Engineer: One tyrosine on a helix of this target is touched by the binder's framework and by all three of its CDRs. The target is the catalytic domain of a lytic transglycosylase from Burkholderiaceae, an enzyme family that cleaves the peptidoglycan of bacterial cell walls. The binder is a nanobody, and both chains are numbered sequentially from their first residue.

Target sequence: MHACAVGLAIACAASAATPAQANCFDDAAAYQHVNPLILRAIAWQESRNQPGATHANANGSTDYGVMQINSIHLRTLSRYGITRDELMTPCKNIYIAAWQLRRQIVRYGNTWAAVGAYHSATPALRDRYARQIAAILRGWNVLPERRDSGAGIERVSDSRDAQR
Starting binder, the first parent: QVQLQESGGGLVQPGGSLRLSCAASGRTSSTDFMSWFRQAPGKEREFVATAMGGSGSAFYADSVQGRFTVSRDNAKNTVYLQMNSLKPEDTAVYYCAIPRFPYDDEPTEYWGQGTQVTVSS

The predicted pose of the binder on its target:
């Protein structure tokens, strides 16, 4: 999470999704039945849309790519052909992240808790992350005004702004 | 309980083509990615291809890149493996699988029974 914010943030600050990368959010979201705007907000939160982003964590793991997929998953993922180099490919990174978000939705329902769980299962960290994602969406004017303290329990909207 | 059924295997000459299918049934998620593996006689099972994403996001073993294409029909919960320019080295039993990861509540990897592909003159 910190790689873009720490170094020469100029590259991160100039970031916008490329047209090919933008199409992958919609495609991955449609395939996984998740909200493509949430995926875009996660990409912004995690890397400022930087497909080449890496972040070394204190525990020795590394987060890779636009969605910051943690290296702890590589042993399992590589069995299915999903290696470190594949994670640095923006569209494949986004597809893996959408799949990981879908798995949280299976666990938590279509709720803000699922969105927060993309980042952490620890309730305080989970709910804080969900609020960060919601704030990004509000800043993009694609969510209604903020609802206090409901981030972990409230249903994510299935409105026309959300892809199913 | 998920069940996977492969089909489409057979005998083919070198340079030929085959299309394998794997249909998933039971308690499946249409959003899980599906993979193909193969096992030749006397060898360990090896990865072939993974289908993920709707627009043909796919991952391939180096040995099949450019010759094999994996695709998925979510409505039928079926994955396909189109195998072109087949070589004798592609001779194996082909298996499909649905992966599981350590943080799954039910971490069971599902496998089909396999379908034989034989590439021989």
């Amino acid at each position: 999470m910190h790689a873009c914010a720490v170094g020469l943030a100029i590259a991160c600050a100039a970031s916008a999704a490329t047209p090919a990368q933008a199409n992958c959010f919609d495609d991955a979201a449609a395939y996984q039945h998740v909200n493509p705007l949430i995926l875009r907000a996660i990409a912004w939160q995690e890397s400022r849309n930087q497909p080449g982003a890496t972040h070394a964590n204190a525990n020795g793991s590394t987060d890779y790519g636009v969605m910051q997929i943690n290296s702890i998953h590589l042993r399992t993922l590589s069995r299915y052909g999903i290696t470190r180099d594949e994670l640095m490919t923006p569209c494949k990174n986004i597809y893996i992240a959408a799949w990981q978000l879908r798995r949280q939705i299976v666990r938590y329902g279509n709720t803000w808790a699922a969105v927060g769980a993309y980042h952490s299962a620890t309730p305080a960290l989970r709910d804080r992350y969900a609020r960060q994602i919601a704030a990004i969406l509000r800043g993009w004017n694609v969510l209604p005004e903020r609802r206090d303290s409901g981030a972990g329990i409230e249903r994510v909207s299935d409105s026309r702004d959300a892809q199913r | 309980q998920v069940q996977l059924q492969e089909s489409g295997g057979g005998l083919v000459q070198p340079g030929g083509s085959l299309r394998l299918s794997c249909a998933a049934s039971g308690r499946t998620s249409s959003t899980d990615f599906m993979s193909w593996f193969r096992q030749a006689p006397g060898k360990e099972r090896e990865f072939v291809a993974t289908a993920m994403g709707g627009s043909g996001s796919a991952f391939y073993a180096d040995s099949v890149q450019g010759r094999f294409t994996v695709s998925r029909d979510n409505a039928k919960n079926t994955v396909y493996l189109q195998m072109n320019s087949l070589k004798p080295e592609d001779t194996a039993v082909y298996y499909c699988a649905i992966p599981r990861f350590p943080y799954d509540d039910e971490p069971t990897e599902y496998w089909g029974q396999g379908t034989q592909v034989t590439v021989s003159s």

Which tyrosine is it, and what surrounds it?

Analyst: It is the target's Y80. In the starting model, binder F33, S35, F37, F47 and P99 lie against it, while T50 and E109 hydrogen-bond to it. Around it the target offers greasy and aromatic surface (I82, Y95, I96, W99) and a basic rim (R79, K92, R102, R103, R107). Binder D32 forms a salt bridge with R103, and E109 forms one with R79. All of these structures, and every effect on binding we discuss, come from a prediction model; none has been measured at the bench.

Engineer: Start with G54F, in CDR2. How does that mutant compare with the parent?

Analyst: It is expected to be a weaker binder, so the parent stays. G54 only grazes the target's Y31, whereas F54 lies against Y31, Y95 and W99. Meanwhile T31 in CDR1 loses its backbone hydrogen bond to Q32 and its contacts with Q32 and R102. The new aromatic contacts probably don't repay what the bulky ring displaces.

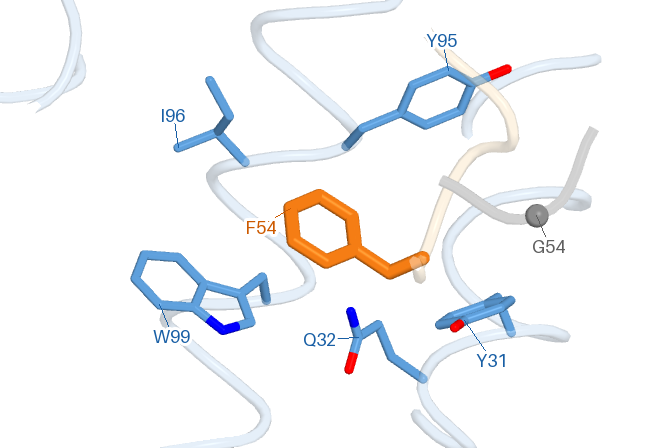
G54F in close-up, with the old side chain gray, the new one orange and target residues Y31, Q32, Y95, I96 and W99 blue. These views use one predicted model apiece and draw its polar contacts as dashes; the discussion ignores those that don't recur across predictions.

Engineer: Next is S30T/R100Y, one substitution in CDR1 and one in CDR3.

Analyst: This mutant is expected to be a stronger binder than the parent and replaces it. The contacts explain little. S30 grazes the target's Y31 and H33, and T30 grazes only Y31. R100 brushes T76 and Y80, while Y100 holds no steady contact. Nearby, P107 settles against T76. Removing a positive charge near so basic a surface may help, but the two substitutions came together, so neither can be credited.

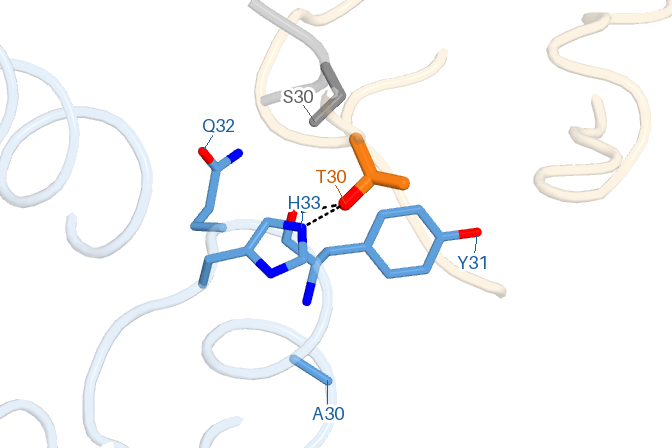
S30T in close-up, with target residues A30, Y31, Q32 and H33.

Engineer: On that new parent, what does G56E do in CDR2?

Analyst: Predicted binding is about the same, so the substitution isn't carried forward. G56 sits at the edge of the target's K92 and Y95, and E56 touches only K92, lightly. Opposite charges should suit each other, but the model shows no salt bridge, which may be why nothing is gained.

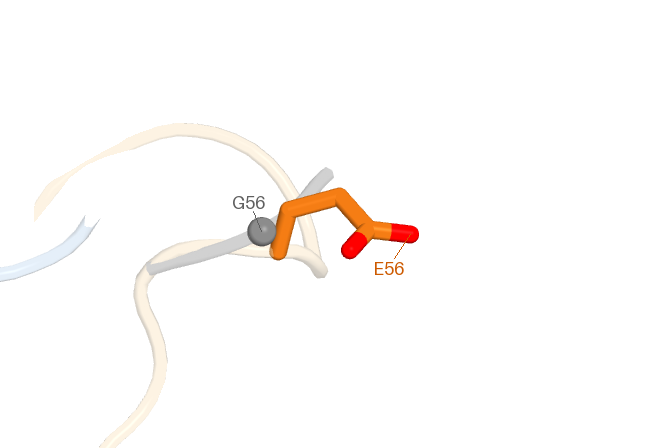
G56E in close-up, with no target residue near enough to be drawn.

Engineer: And T50P, at the start of CDR2?

Analyst: A much weaker binder is expected, and the parent is kept. The T50 side chain hydrogen-bonds to the backbone of the target's Y80. Proline has no hydroxyl to make that bond, a likely reason for the damage. The model no longer places the mutant on the target with any confidence, so P50 has no contacts worth reading.

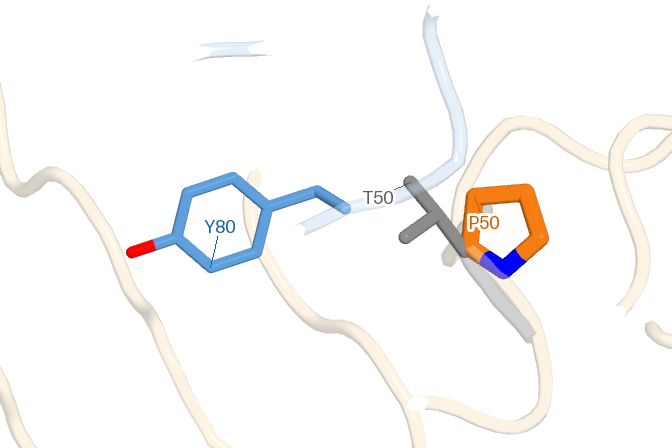
T50P in close-up, laid onto the earlier design's pose, with target residue Y80.

Engineer: Further along CDR2, consider S57R.

Analyst: The S57R mutant is also expected to bind far more weakly than the parent, which stays. S57 is a small residue resting against the target's Y95. Arginine brings length and charge to that snug spot, and probably doesn't fit. Again the model can't settle on a reliable placement.

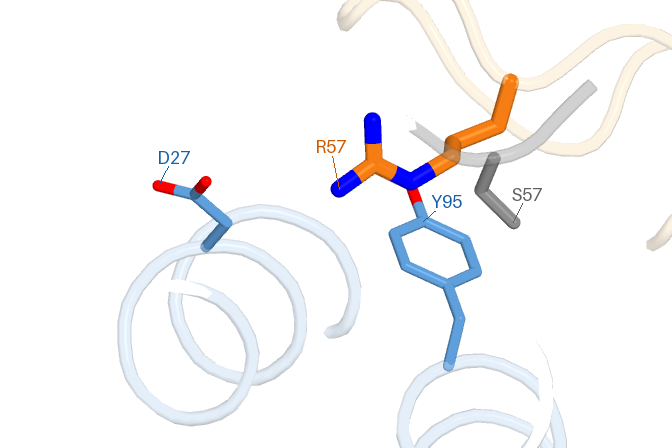
S57R in close-up, with target residues D27 and Y95.

Engineer: Now S35R, at the end of CDR1.

Analyst: Expect a much weaker binder here, and no change of parent. S35 touches the target's Y80 only lightly, but it sits among residues that crowd that tyrosine. A long, charged side chain likely has no room there, and the confident docking disappears.

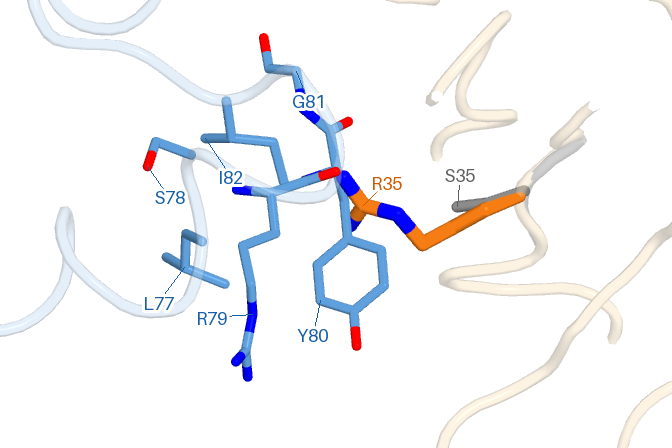
S35R in close-up, laid onto the earlier design's pose, with target residues L77, S78, R79, Y80, G81 and I82.

Engineer: In CDR3, what happens with P99A?

Analyst: Against the parent, the P99A mutant is expected to be a stronger binder, and it becomes the new parent. A99 keeps the contact that P99 had with the target's Y80. T50 now also rests against Y80, although M52 gives up its contact with Y95. The smaller side chain may let T50 sit closer, though that is only an inference.

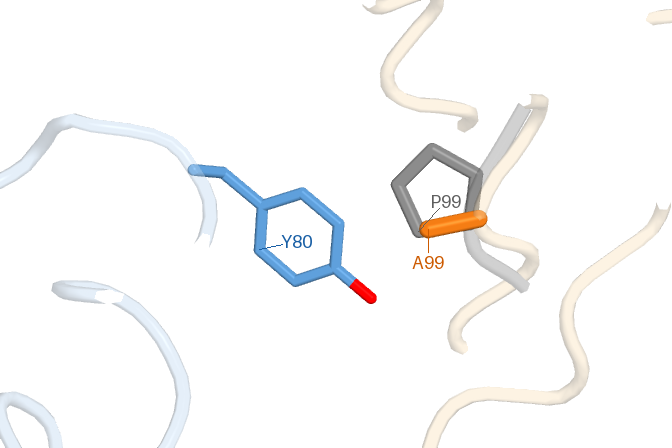
P99A in close-up, with target residue Y80.

Engineer: M52L swaps one hydrophobic CDR2 residue for another. Does it matter?

Analyst: Hardly: the mutant is expected to bind about as well as the parent, which is retained. M52 makes a backbone hydrogen bond to the target's Y31 and lies against I96 and W99. L52 keeps the backbone bond and the W99 contact but loses I96. Both side chains are greasy and similar in size, which probably explains the tie.

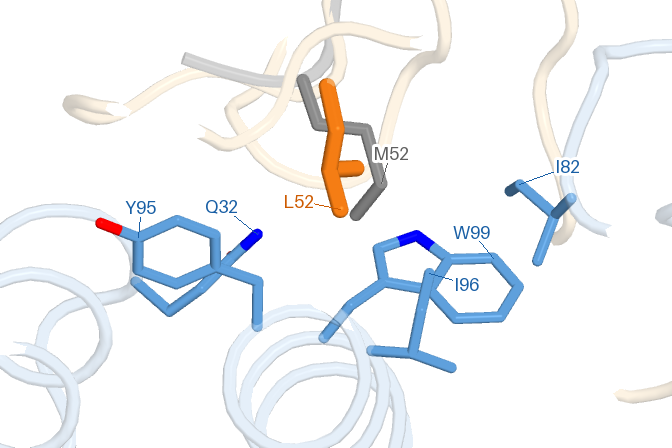
M52L in close-up, with target residues Q32, I82, Y95, I96 and W99.

Engineer: Take S35R/F59Y, which pairs the CDR1 arginine with a CDR2 substitution.

Analyst: This double mutant is expected to be a far weaker binder, so the parent holds. F59 covers the target's G81, I82, E86, K92 and I96, a broad hydrophobic contact. With both substitutions, the model finds no dependable pose. S35R had the same effect alone on an earlier parent, so it may account for this result too, and F59Y remains unjudged.

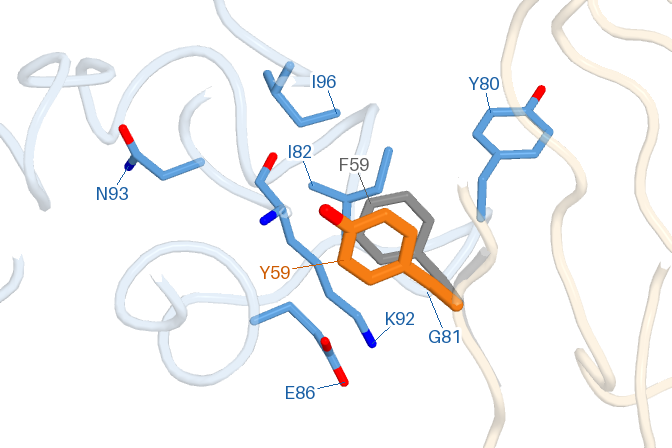
F59Y in close-up, laid onto the earlier design's pose, with target residues Y80, G81, I82, E86, K92, N93 and I96.

Engineer: Back to position 50, with T50R.

Analyst: Predicted binding falls sharply, and the parent stays. T50 both hydrogen-bonds to the backbone of the target's Y80 and rests against its side. Like proline, arginine leaves the model without a trustworthy placement. Neither replacement offers threonine's combination of small size and a hydroxyl, which this spot seems to need.

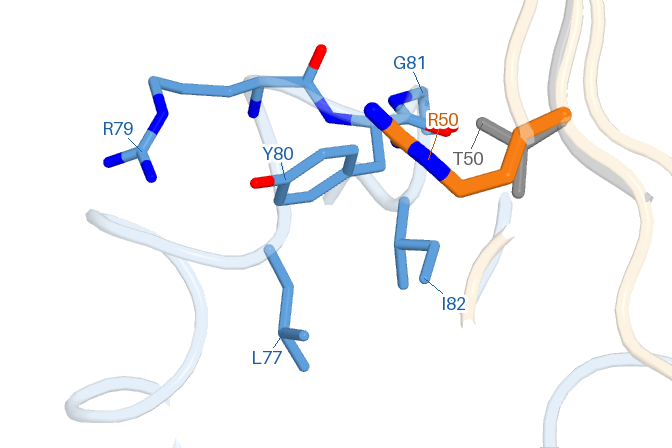
T50R in close-up, laid onto the earlier design's pose, with target residues L77, R79, Y80, G81 and I82.

Engineer: How about Y103D, in CDR3?

Analyst: No real difference in binding is expected, and the parent is unchanged. Binder Y103 skims the target's R103, while D103 skims the target's R107 instead. Nearby, binder E106 gains a salt bridge with R79. Acid suits this basic rim in principle, but D103 itself makes only a light contact, so a small effect is unsurprising.

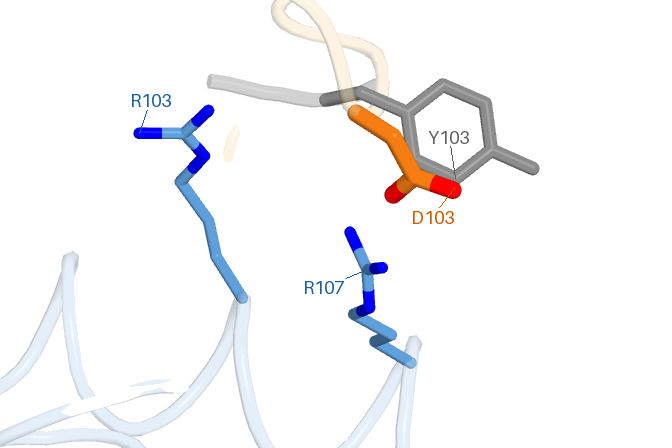
Y103D in close-up, with target residues R103 and R107.

Engineer: S57F/E109G changes CDR2 and CDR3 together.

Analyst: The pair is expected to make a much weaker binder, so it is set aside. F57 keeps the contact with the target's Y95 and adds D27. G109, however, has no steady contact, where E109 had a salt bridge with R79 and a hydrogen bond to Y80. Losing that charge pairing is the likelier cause, but the substitutions weren't separated.

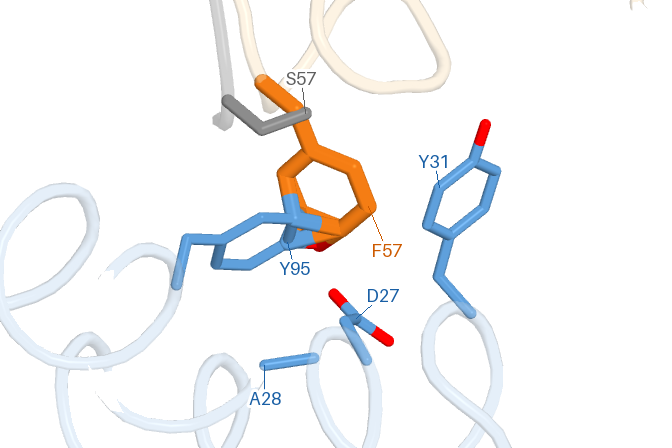
S57F in close-up, with target residues D27, A28, Y31 and Y95.

Engineer: What about G56V?

Analyst: It is expected to bind about as strongly as the parent, which stays in place. G56 merely grazes the target's K92 and Y95, while V56 lies properly against Y95. The added hydrophobic contact is small, which may be why it brings no predicted gain.

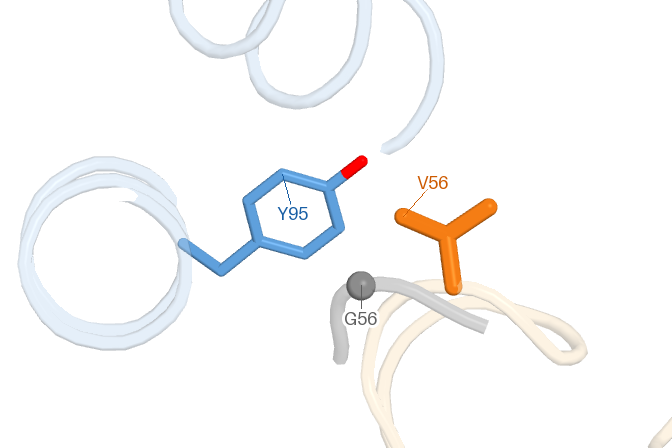
G56V in close-up, with target residue Y95.

Engineer: Now T30Y/S57G, enlarging a CDR1 side chain and trimming a CDR2 one.

Analyst: A stronger binder than the parent is expected, and this mutant takes its place. T30 already touched the target's Y31 and hydrogen-bonded to Q32. Y30 reaches further: it lies against Y31, Q32 and H33, and its side chain hydrogen-bonds to H33, R102 and the backbone of Q32. G57 only grazes Y95, but M52 regains its contact there. Tyrosine's ring and hydroxyl suit this mixed polar and aromatic patch, so Y30 plausibly drives the gain, though S57G came with it.

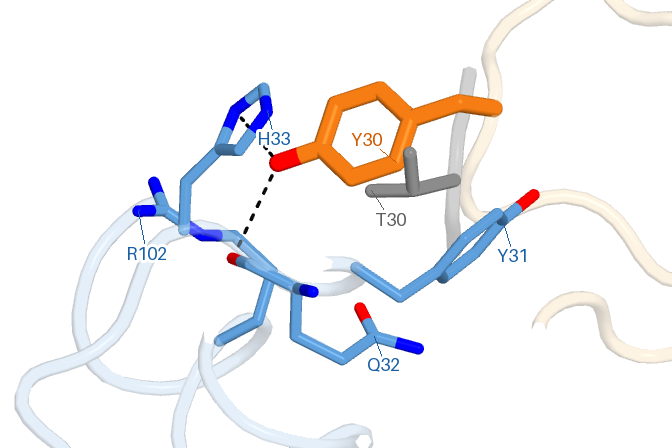
T30Y in close-up, with target residues Y31, Q32, H33 and R102.

Engineer: On this parent, what does A99L/F101G do in CDR3?

Analyst: It is expected to be a far weaker binder, and the parent remains. L99 still meets the target's Y80 and adds W99. F101 had covered L77, Y80, W99 and R103, whereas G101 only skims R103. Y30 also loses its contacts with Y31 and Q32. The missing aromatic ring is a plausible culprit, but A99L can't be cleared.

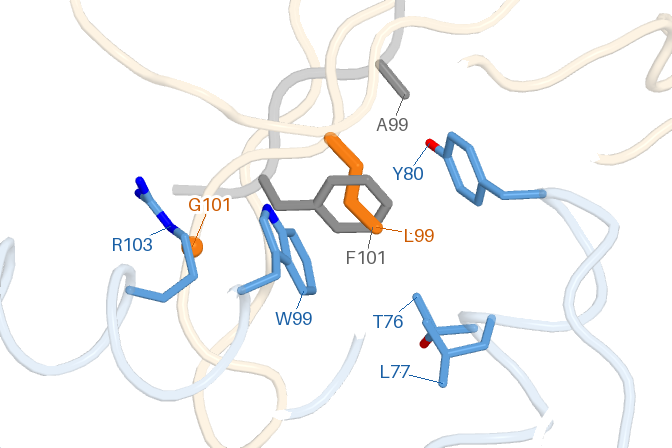
A99L/F101G in close-up, with target residues T76, L77, Y80, W99 and R103.

Engineer: F33D/G56W puts an acid in CDR1 and a large aromatic in CDR2.

Analyst: Much weaker binding is expected, so the parent stands. F33 sits among the target's L77, Y80, I82 and W99. D33 hydrogen-bonds to Y95 and still touches W99, but loses the other three. W56 spreads over C24, D27, A28, C91 and Y95, and the whole binder shifts, costing Y30 several contacts. A charged group suits a greasy pocket poorly, yet bulky W56 may share the blame.

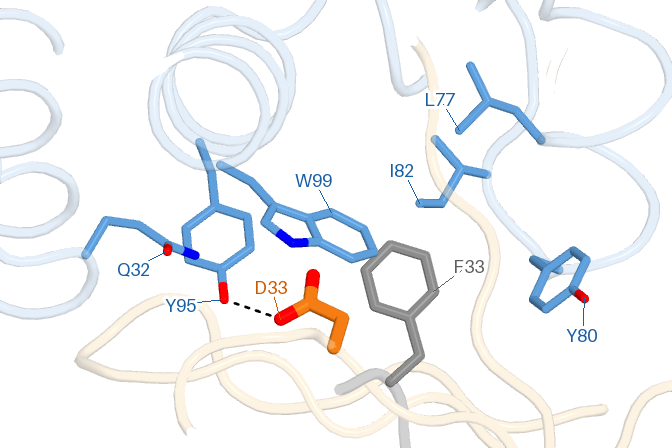
F33D in close-up, with target residues Q32, L77, Y80, I82, Y95 and W99.

Engineer: And F33L/G53E?

Analyst: This one is expected to be a weaker binder, though the drop is less severe, and the parent is kept. L33 still meets the target's Y80 and W99 but no longer reaches L77 or I82. E53 only grazes Y31 and Q32, and Y30 loses contacts with both. Leucine is greasy but smaller than phenylalanine, so it probably fills the pocket less well; G53E may contribute.

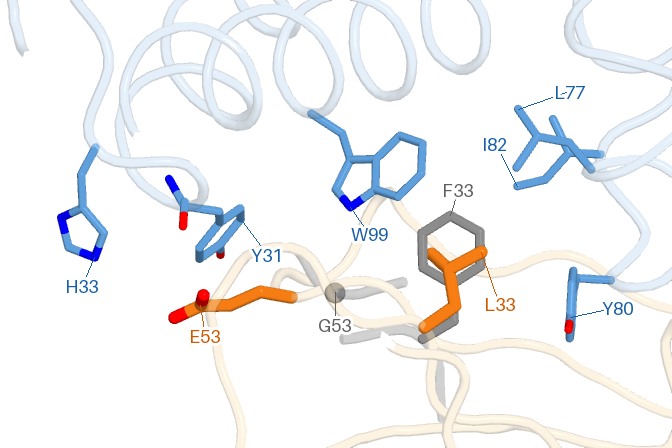
F33L/G53E in close-up, with target residues Y31, H33, L77, Y80, I82 and W99.

Engineer: Consider S55R/A58H, both in CDR2.

Analyst: The mutant is expected to bind about as well as the parent, which is not replaced. S55 hydrogen-bonds to the target's D27 and Y95. R55 trades those bonds for a salt bridge with D27, an exchange that may roughly balance. H58 keeps the backbone hydrogen bond that A58 makes to K92.

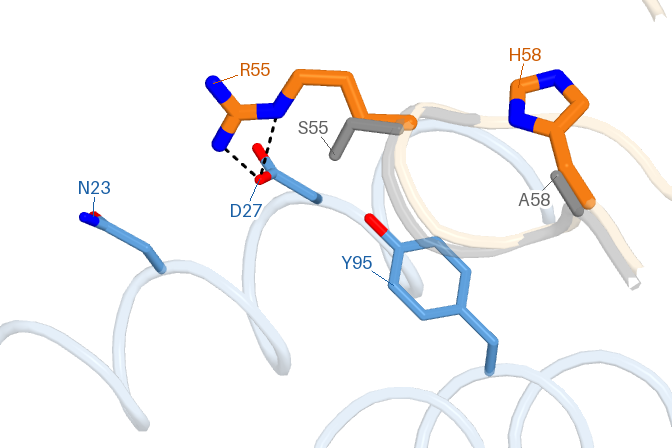
S55R/A58H in close-up, with target residues N23, D27 and Y95.

Engineer: Which design is best overall, and how does it differ from the start?

Analyst: It is the parent that arose with T30Y/S57G. Relative to the start it carries S30Y/S57G/P99A/R100Y, and it is expected to be a much stronger binder.

Final binder sequence: QVQLQESGGGLVQPGGSLRLSCAASGRTSYTDFMSWFRQAPGKEREFVATAMGGSGGAFYADSVQGRFTVSRDNAKNTVYLQMNSLKPEDTAVYYCAIAYFPYDDEPTEYWGQGTQVTVSS

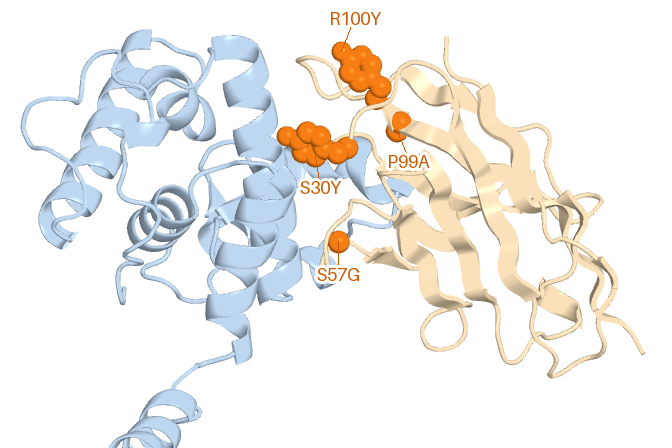
The whole final complex, with the target pale blue, the binder pale orange and the side chains that differ from the start shown as orange spheres.

Engineer: So what does this target want from a binder?

Analyst: The predictions favor building around the target's Y80. Position 50 should stay threonine, since proline and arginine both fail there. Position 35 should stay small, because arginine fails alone and in a pair. At 99, alanine is preferred to proline; leucine was tried only alongside F101G.

Next to Y80, large aromatic side chains look best at 33 and 101, though every replacement there came with a second substitution. F59 also covers much greasy surface, but its own contribution is untested. On the basic rim, E109 is worth keeping for its salt bridge with R79, with the same caution about a paired test.

At 30, tyrosine appears to suit the patch formed by Y31, Q32, H33 and R102. Position 57 seems to want a small residue: arginine fails there, and glycine is part of the best design. Glycine should stay at 54, where phenylalanine costs binding.

Some positions are forgiving. M52 accepts leucine, G56 accepts glutamate or valine, Y103 accepts aspartate, and S55 and A58 tolerate arginine and histidine together. The things to avoid are long charged side chains in the tight spots around Y80 and Y95, and new bulk that pulls CDR1 off its contacts.